The starting design is a 69-residue minibinder that lays two helices against segregation and condensation protein B from Spirochaetota.

Starting binder: SLIKALEEFAKQAREYAKKILKKLKEAPSGGGIYEDFSKLELAEFSEDFAEVLEEIAKKLKKEEKKEKR

Target: MNEQLDLDAALISAILFLENEPISEEKLAKISGLTLEQTSLALQRICSEFDQPIHGFAPIRREERWIFAPKLAFWDKLKDHYGKRNEMRLSRAAMETLAIIAYSQPITRAEIEAIRGVNVDAMVRLLLEKNLIAEISKRDVPGKPMQYGTTKEFLRCFGLNSIEDLPKLDEVENSRFSRLETPEG

The predicted pose of the binder on its target:
Amino acid sequence: MNEQLDLDAALISAILFLENEPISEEKLAKISGLTLEQTSLALQRICSEFDQPIHGFAPIRREERWIFAPKLAFWDKLKDHYGKRNEMRLSRAAMETLAIIAYSQPITRAEIEAIRGVNVDAMVRLLLEKNLIAEISKRDVPGKPMQYGTTKEFLRCFGLNSIEDLPKLDEVENSRFSRLETPEG
Amino acid sequence: SLIKALEEFAKQAREYAKKILKKLKEAPSGGGIYEDFSKLELAEFSEDFAEVLEEIAKKLKKEEKKEKR
């Protein structure tokens, strides 16, 4: 057993523990007083130790830099608690409503309900709260119902630069979409 | 065609989810582990939305066959 290698690994792991961001091997060497070769061997020793299943986090390499992070296998279990809270969680019904709005905007609540076949009040409210849709304008008909459309946040969620990047529909396509749940007579 | 449009958007959403996951494995954006978890949630949302779009497209294909009969 190389006691000096273990001491070097302990020092490098302590530095990694204190670092909030990925750190280069050169900077690790500078802080520790080790050579680059000693630093690299210490990192290999740390990786070997943290590869054991009892450890929930490990050193990972990112763009030639190192950081301690939870092992990827645990990210699904941890993200709900330690990520930004539930900003993107939608039921499948809410996602269907969002798809209808995206392709039929500007659209009223009554029109969404006609397509969905169910009340959509809660789904529209949730989509507004998540800033995935917004009130655009009132339609110039009796009742002056509010019309809805997608937002910049919707674009961000799908990596789109503008709403025009969606595959476009014409009026004929919109009519077919609105008959999604209509039975044949 | 609306079916083609929905299928293409689903493909784009899945590709975006894959890009997010690839970047997380290669080079997190430097915001720490909590930002990484938020990006993982975004990838899952994009994938879930793609599934919804595919389901709608599948339903519309079924209705088209019904109309032709």
């Amino acid at each position: 057993m190389n006691e000096q290698l273990d001491l070097d690994a302990a020092l490098i792991s302590a530095i990694l523990f204190l670092e909030n961001e990925p750190i280069s091997e050169e900077k690790l060497a500078k802080i520790s007083g080790l050579t680059l070769e000693q630093t690299s061997l210490a990192l290999q020793r740390i990786c070997s130790e943290f590869d054991q299943p009892i450890h929930g986090f490990a050193p990972i390499r990112r763009e030639e830099r190192w950081i301690f992070a939870p092992k990827l296998a645990f990210w699904d279990k941890l993200k709900d608690h330690y990520g930004k809270r539930n900003e993107m969680r939608l039921s499948r019904a809410a996602m269907e409503t969002l798809a209808i709005i995206a392709y039929s905007q500007p659209i009223t609540r009554a029109e969404i309900e006609a397509i969905r076949g169910v009340n959509v009040d809660a789904m529209v409210r949730l989509l507004l709260e998540k800033n995935l849709i917004a009130e655009i304008s009132k339609r110039d008909v009796p009742g002056k119902p509010m019309q809805y459309g997608t937002t910049k946040e919707f674009l961000r969620c799908f990596g789109l630069n503008s709403i025009e990047d969606l595959p476009k529909l014409d009026e004929v396509e919109n009519s077919r979409f609105s008959r999604l749940e209509t039975p044949e007579g | 065609s609306l079916i083609k449009a929905l299928e293409e958007f689903a493909k784009q959403a899945r590709e975006y989810a894959k890009k997010i996951l690839k970047k997380l494995k290669e080079a997190p954006s430097g915001g720490g582990i909590y930002e990484d978890f938020s990006k993982l949630e975004l990838a899952e949302f994009s994938e879930d939305f793609a599934e919804v779009l595919e389901e709608i497209a599948k339903k519309l294909k079924k209705e088209e066959k019904k109309e032709k009969r």

The binder's first helix sets Leu2, Leu6, Phe9 and Tyr16 along a largely nonpolar target surface that includes Tyr103, Phe158, Pro167 and Phe177. Its second helix runs from the target's Trp75 and Tyr82, past Met95, to Leu180, with salt bridges along the way. All structures and outcomes here are computed predictions, plausible but untested by experiment.

What happens in the first trial, L6M+K59I, which alters both helices? The variant is predicted to bind worse, so the starting design remains the baseline, the best design so far. Binder Leu6 rests against the target's Tyr103, while binder Lys59 only grazes the target's Leu180 and Glu181. Flexible methionine may fit the aromatic ring less well, but the variant cannot be placed reliably and neither mutation is tested alone.

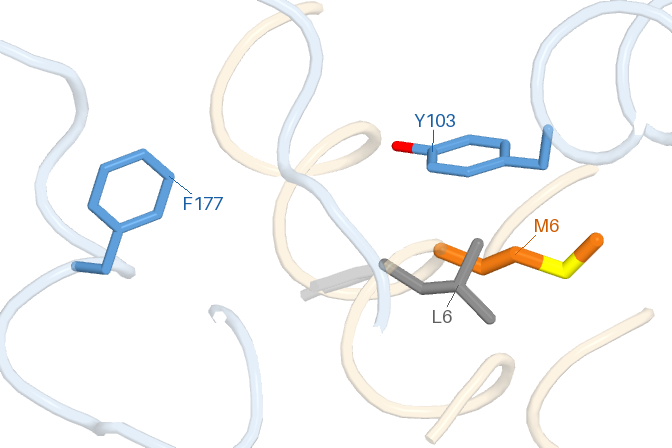
L6M beside target Tyr103 and Phe177, with the old side chain in gray, the new one in orange and target residues in blue. In every panel, a dashed line is a polar contact in that particular model; a bond that most other predictions lack is treated as absent in the text.

Does S1N, at the binder's amino terminus, make a difference? It ranks about the same, and the baseline stands. Serine and asparagine both just brush the target's Glu173, so this exchange of polar side chains seems to have little at stake.

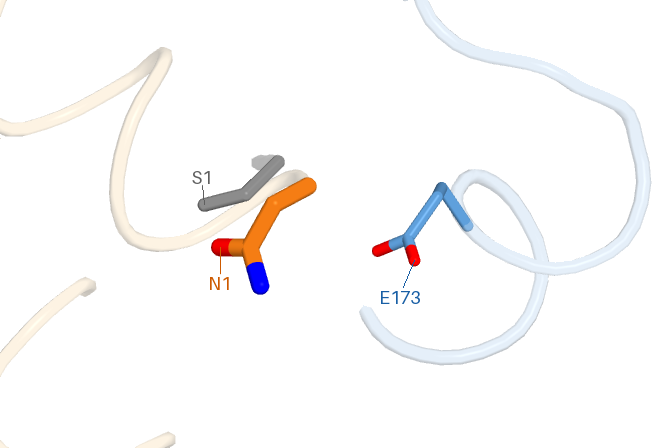
S1N beside target Glu173.

How does the design respond to I33V, which removes one carbon early in the second helix? Its ranking is essentially unchanged, and Ile33 stays. Isoleucine touches the target's Pro70 and Trp75, whereas valine finds no lasting partner, and binder Asp36 and Phe37 lose some contacts too. These particular contacts appear to be dispensable.

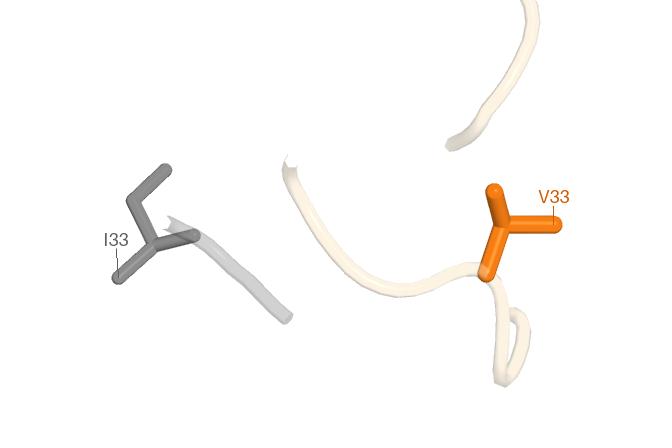
I33V, with the old binder laid onto the new pose and no target residue near enough to draw.

What follows from F9L, which trades an aromatic ring for a branched side chain? Predicted binding is worse. Phe9, on the binder's first helix, nestles among the target's Tyr103, Phe154, Phe158, Leu160, Leu166 and Pro167. The leucine variant has no dependable placement, but a reasonable inference is that this broad hydrophobic pocket needs the size and flat face of a ring.

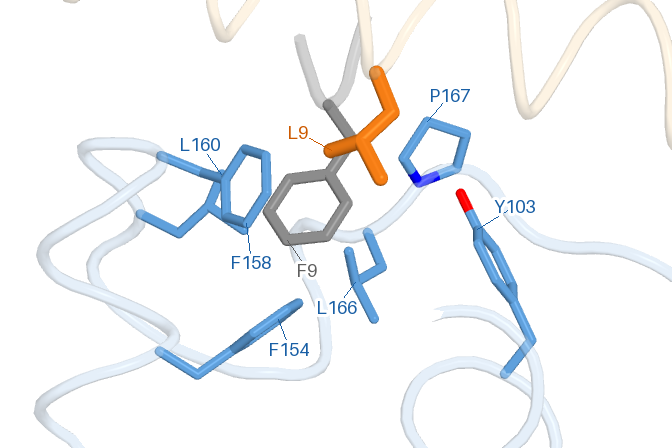
F9L among target Tyr103, Phe154, Phe158, Leu160, Leu166 and Pro167.

Where does V52Q, on the second helix, leave the design? It ranks worse than the baseline. Binder Val52 lies against Arg92, Met95 and Glu96 on a target helix. Although arginine and glutamate have charged tips, their stems are nonpolar and probably suit a compact valine better than a longer, polar glutamine. The variant's own contacts are uncertain.

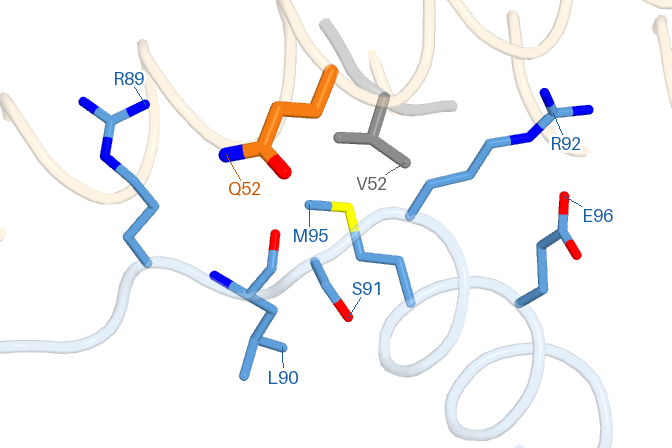
V52Q near target Arg92, Met95 and Glu96.

How does Y34I+V52D fare? This pair is predicted to bind worse, and its position on the target is unresolved. It removes the binder ring that meets the target's Tyr82 and puts a negative charge where binder Val52 meets the target's Glu96. Charge repulsion and the cost of burying aspartate are plausible causes, though the trial does not separate the mutations.

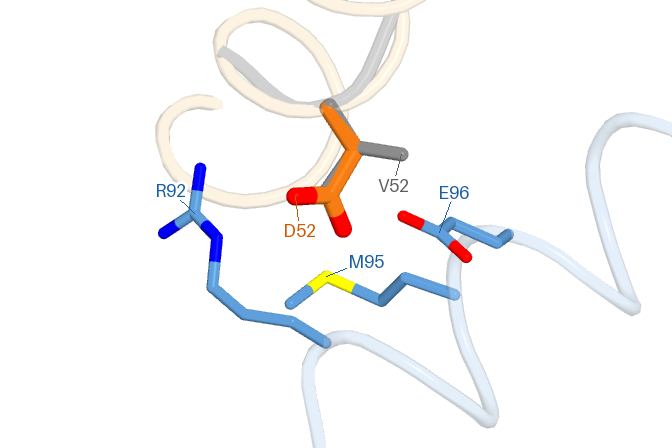
V52D laid onto the earlier design's pose, with target Arg92, Met95 and Glu96.

What if D36N+E44Q turns two acids on the second helix into amides? The result ranks worse. Binder Asp36 forms a salt bridge with target Arg62 and leans on target Trp75, while binder Glu44 pairs with target Lys79. Neither amide keeps a steady contact, and binder Ser38 loses its hydrogen bond to the backbone of target Lys84. The lost attractions probably outweigh any relief of repulsion between binder Glu44 and target Asp76.

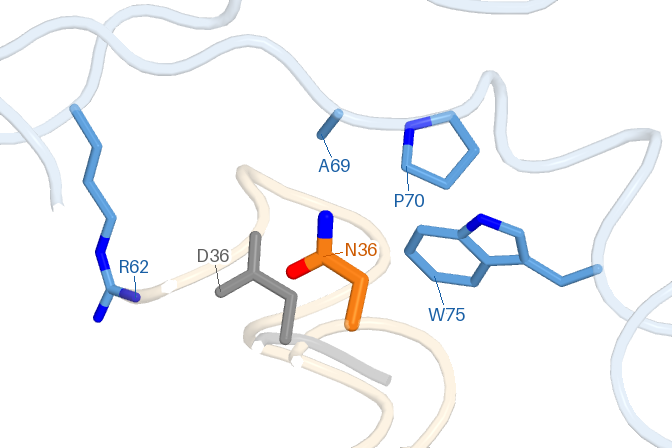
D36N near target Arg62, Ala69, Pro70 and Trp75.

What comes of S38N+F45Y, also on the second helix? It is predicted to bind worse. Binder Asn38 preserves serine's hydrogen bond to the backbone of target Lys84. Binder Tyr45, like phenylalanine, touches the target's Met88, Leu90 and Met95, but it exchanges target Phe158 for Cys157. A hydroxyl in this oily patch is the likelier cause, although that remains an inference from a paired change.

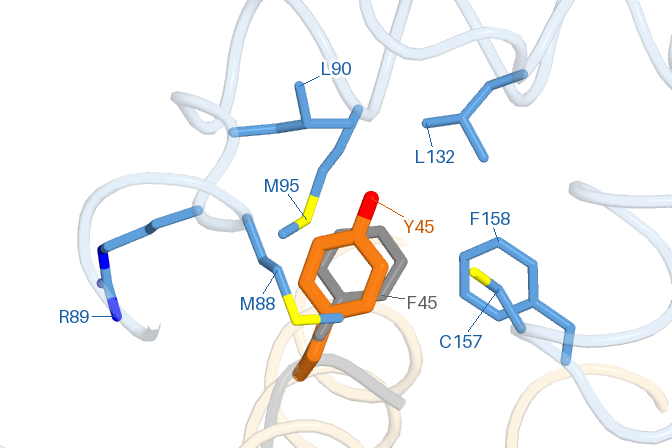
F45Y among target Met88, Leu90, Met95, Cys157 and Phe158.

What does A13P do within the first helix? The design ranks far worse. Binder Ala13 touches the target's Phe158, and with proline there is no trustworthy model of the complex. Proline lacks the backbone amide hydrogen that a helix relies on, so it may distort the stretch carrying binder Phe9 and Tyr16.

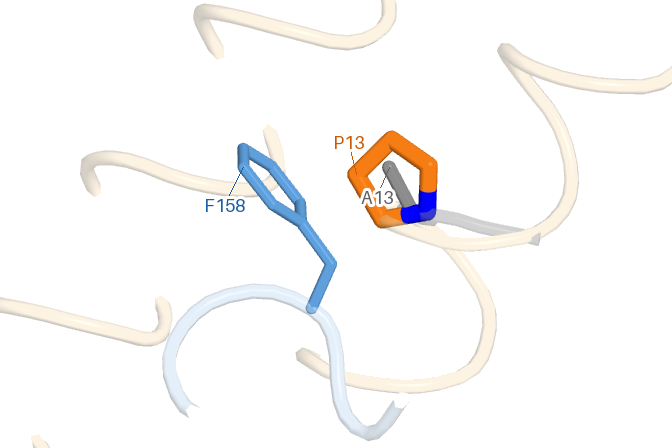
A13P laid onto the earlier design's pose, beside target Phe158.

How does E35L, a swap of charge for hydrocarbon, compare with the baseline? Its predicted binding is worse. Glu35, early in the binder's second helix, only skims the target's Lys84, and leucine gains no stable contact. The binder shifts, with Pro28 leaving target Arg62 and Ile33 leaving target Pro70 and Trp75. The local contacts do not explain why it moves.

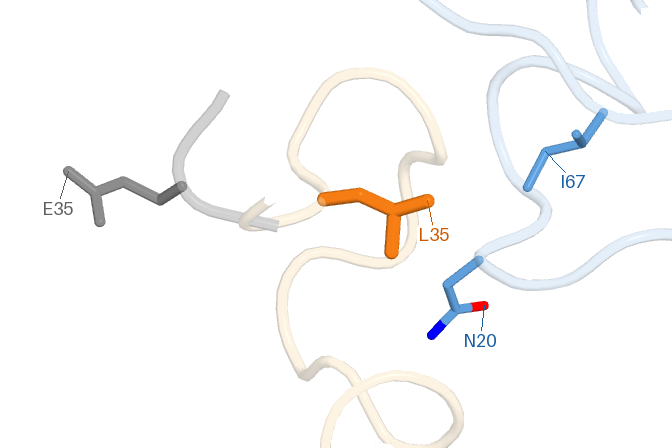
E35L with target Asn20 and Ile67, the old binder laid onto the new pose.

What is the effect of reversing a charge on the second helix with E47R? The variant is predicted to bind better and becomes the baseline. Neither side chain holds a steady contact with the target. Elsewhere, binder Leu2 gains target Tyr103 and binder Gln12 gains target Pro167, while binder Ser38 lets go of target Lys84. The benefit looks indirect: arginine might stabilize the helix by sitting a turn from the binder's own Glu44 and Glu51.

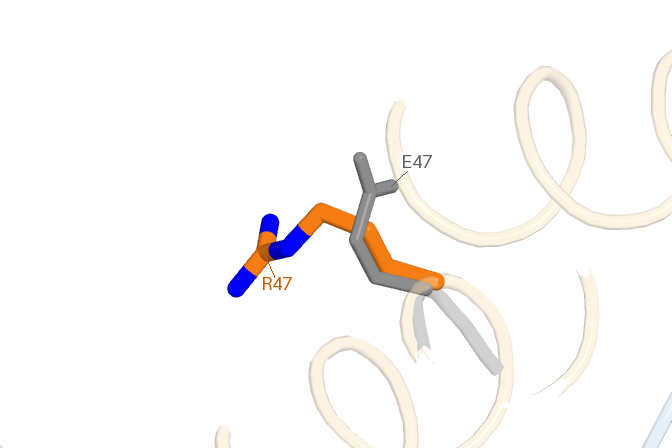
E47R, with no target residue near enough to draw.

With Arg47 in place, how does K59N+E63Y perform near the end of the second helix? It ranks far worse. In this baseline, binder Lys59 forms a salt bridge with target Glu96, which neutral asparagine cannot reproduce. Binder Tyr63 reaches the target's Leu180 and Pro183, where glutamate had no regular partner, but the first helix loses contacts with target Cys157 and Phe158. The added packing apparently fails to cover the losses, though either mutation could be responsible.

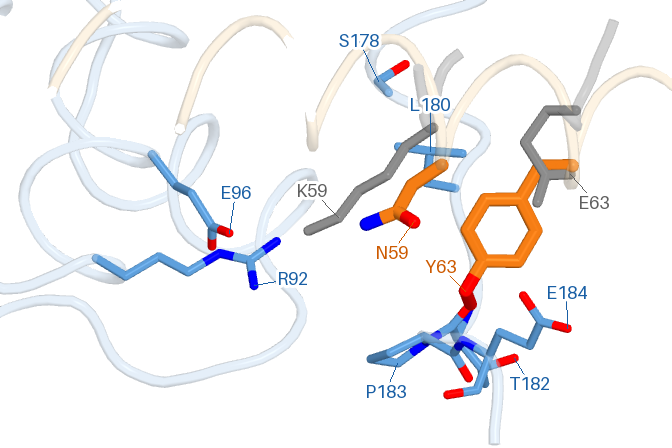
K59N+E63Y near target Arg92, Glu96, Leu180 and Pro183.

What happens when L2Q makes the start of the first helix polar? Binding is predicted to be far worse. Binder Leu2 sits among the target's Tyr103, Leu169 and Phe177, of which glutamine keeps only Leu169. The binder also shifts, rearranging contacts as far away as the loop between its helices. This suggests that leucine serves as a hydrophobic anchor.

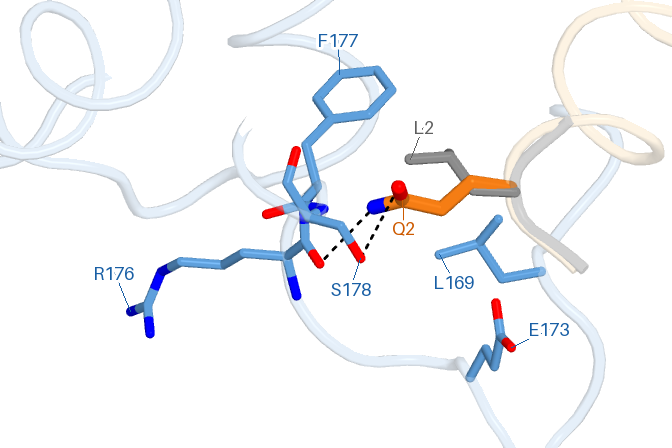
L2Q with target Leu169, Glu173 and Phe177, the old binder laid onto the new pose.

How do the adjacent mutations E51Y+V52I turn out? Together they rank far worse, with no reliable placement on the target. Tyrosine gives up the salt bridge from binder Glu51 to target Arg92, and isoleucine adds bulk where binder Val52 meets the target's Arg92, Met95 and Glu96. Lost charge pairing, crowding or both could account for the drop.

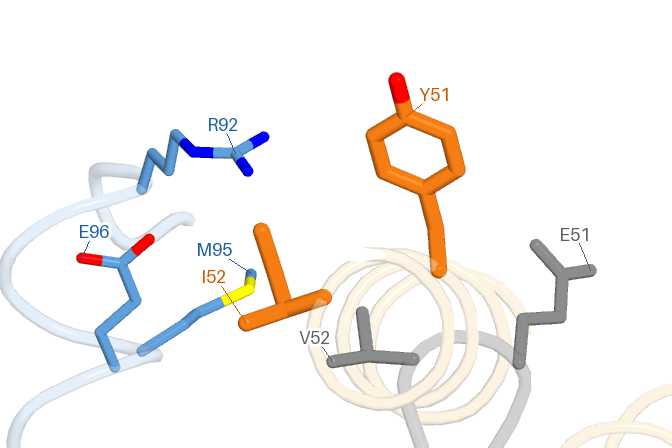
E51Y+V52I beside target Arg92, Met95 and Glu96.

What does Y34R bring to the early part of the second helix? It ranks better and joins E47R in the baseline. Tyrosine lies against the target's Tyr82, whereas arginine has no persistent contact in this model. Binder Ala5 moves from target Pro167 to Lys168, and some contacts of the binder's loop disappear. None of this clearly explains the gain, though arginine may be more comfortable at a partly exposed position.

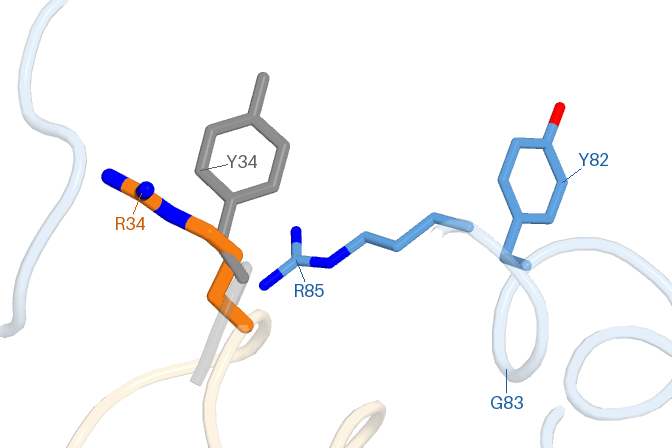
Y34R near target Tyr82, Gly83 and Arg85.

What results from A13L+E63K, one mutation in each helix? The pair is predicted to bind better, and both are carried forward. Binder Leu13 keeps alanine's contact with target Phe158 and offers more nonpolar surface. Binder Lys63 hydrogen-bonds to the backbone of target Arg179, where glutamate made no steady contact. Binder Tyr16 also gains a hydrogen bond to the backbone of target Cys157, while some contacts lapse, including that of binder Phe9 with target Phe158. Either mutation, or both, may supply the benefit.

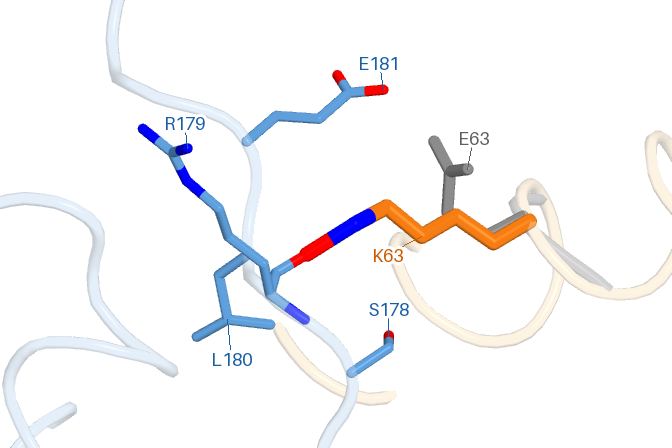
E63K with target Ser178, Arg179, Leu180 and Glu181, the old binder laid onto the new pose.

Does F37L, which removes a ring from the second helix, change the prediction? The variant ranks about level with the baseline, so Phe37 is retained. Leucine reaches the same target residues: Trp75, Leu78, Lys79, Tyr82 and Gly83. Unlike the pocket around binder Phe9, this site seems content with nonpolar bulk that is not aromatic.

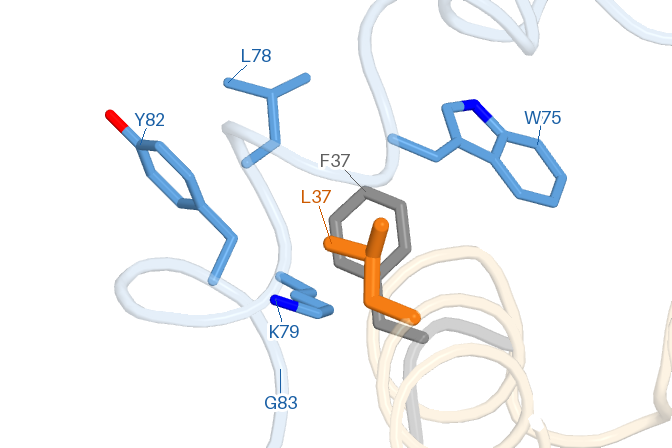
F37L among target Trp75, Leu78, Lys79, Tyr82 and Gly83.

How does the design fare with V52W? It is predicted to bind far worse, and the baseline is kept. Valine fits against the target's Arg92, Met95 and Glu96, while the tryptophan variant cannot be positioned with any assurance. The large ring probably wedges the binder and target helices apart. A snug, nonpolar site would also fit the results with glutamine, aspartate and isoleucine, although the latter two came with other mutations.

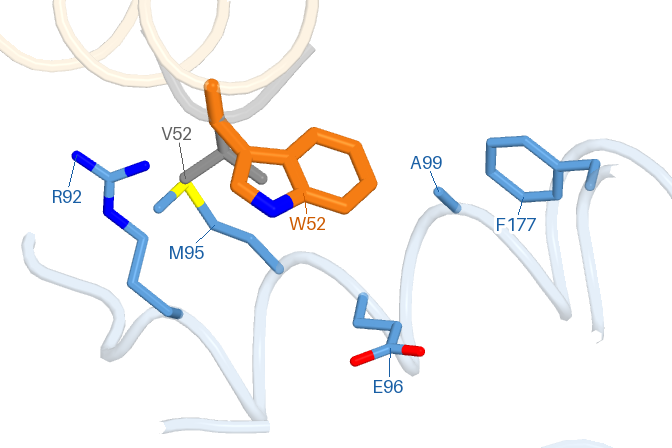
V52W near target Arg92, Met95, Glu96, Ala99 and Phe177.

The best design overall carries A13L+Y34R+E47R+E63K. It ranks far better than the start, and its interface is predicted with confidence. In this model, binder Arg34 does rest against target Tyr82, and binder Ser38 again bonds to the backbone of target Lys84.

Final binder: SLIKALEEFAKQLREYAKKILKKLKEAPSGGGIREDFSKLELAEFSRDFAEVLEEIAKKLKKKEKKEKR

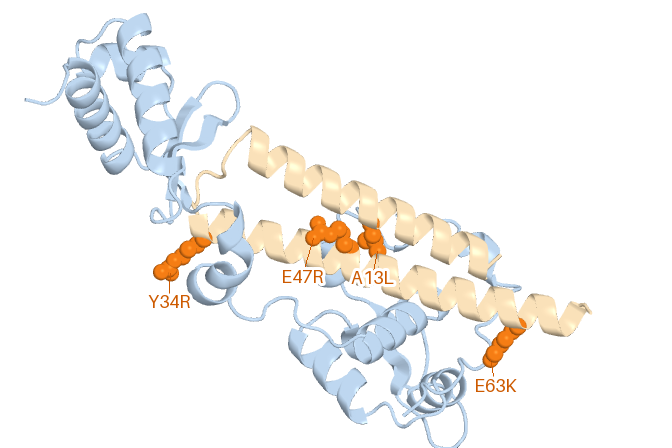
The final complex, with the target in pale blue, the binder in pale orange and the side chains that differ from the start as orange spheres.

Against this target, the predictions favor a first helix with a hydrophobic face. That means leucine at binder position 2 for the target's Tyr103 and Phe177, and phenylalanine at 9 for the target pocket around Phe154 and Leu166. Leucines at 6 and 13 complete the face, though their support comes from paired mutations.

On the second helix, they favor a sizeable nonpolar residue at 37, where phenylalanine and leucine both serve, probably phenylalanine at 45, and a compact valine at 52. Around these, the preferred design keeps acids at 36, 44 and 51 opposite the target's Arg62, Lys79 and Arg92, and lysine at 59 opposite the target's Glu96. Arginine is favored at 34 and 47, perhaps indirectly, as is lysine at 63 in company with binder Leu13.

The predictions argue against proline within the first helix, a polar residue at 2, a smaller side chain at 9, leucine at 35, added bulk or polarity at 52, and combinations that give up the salt bridges.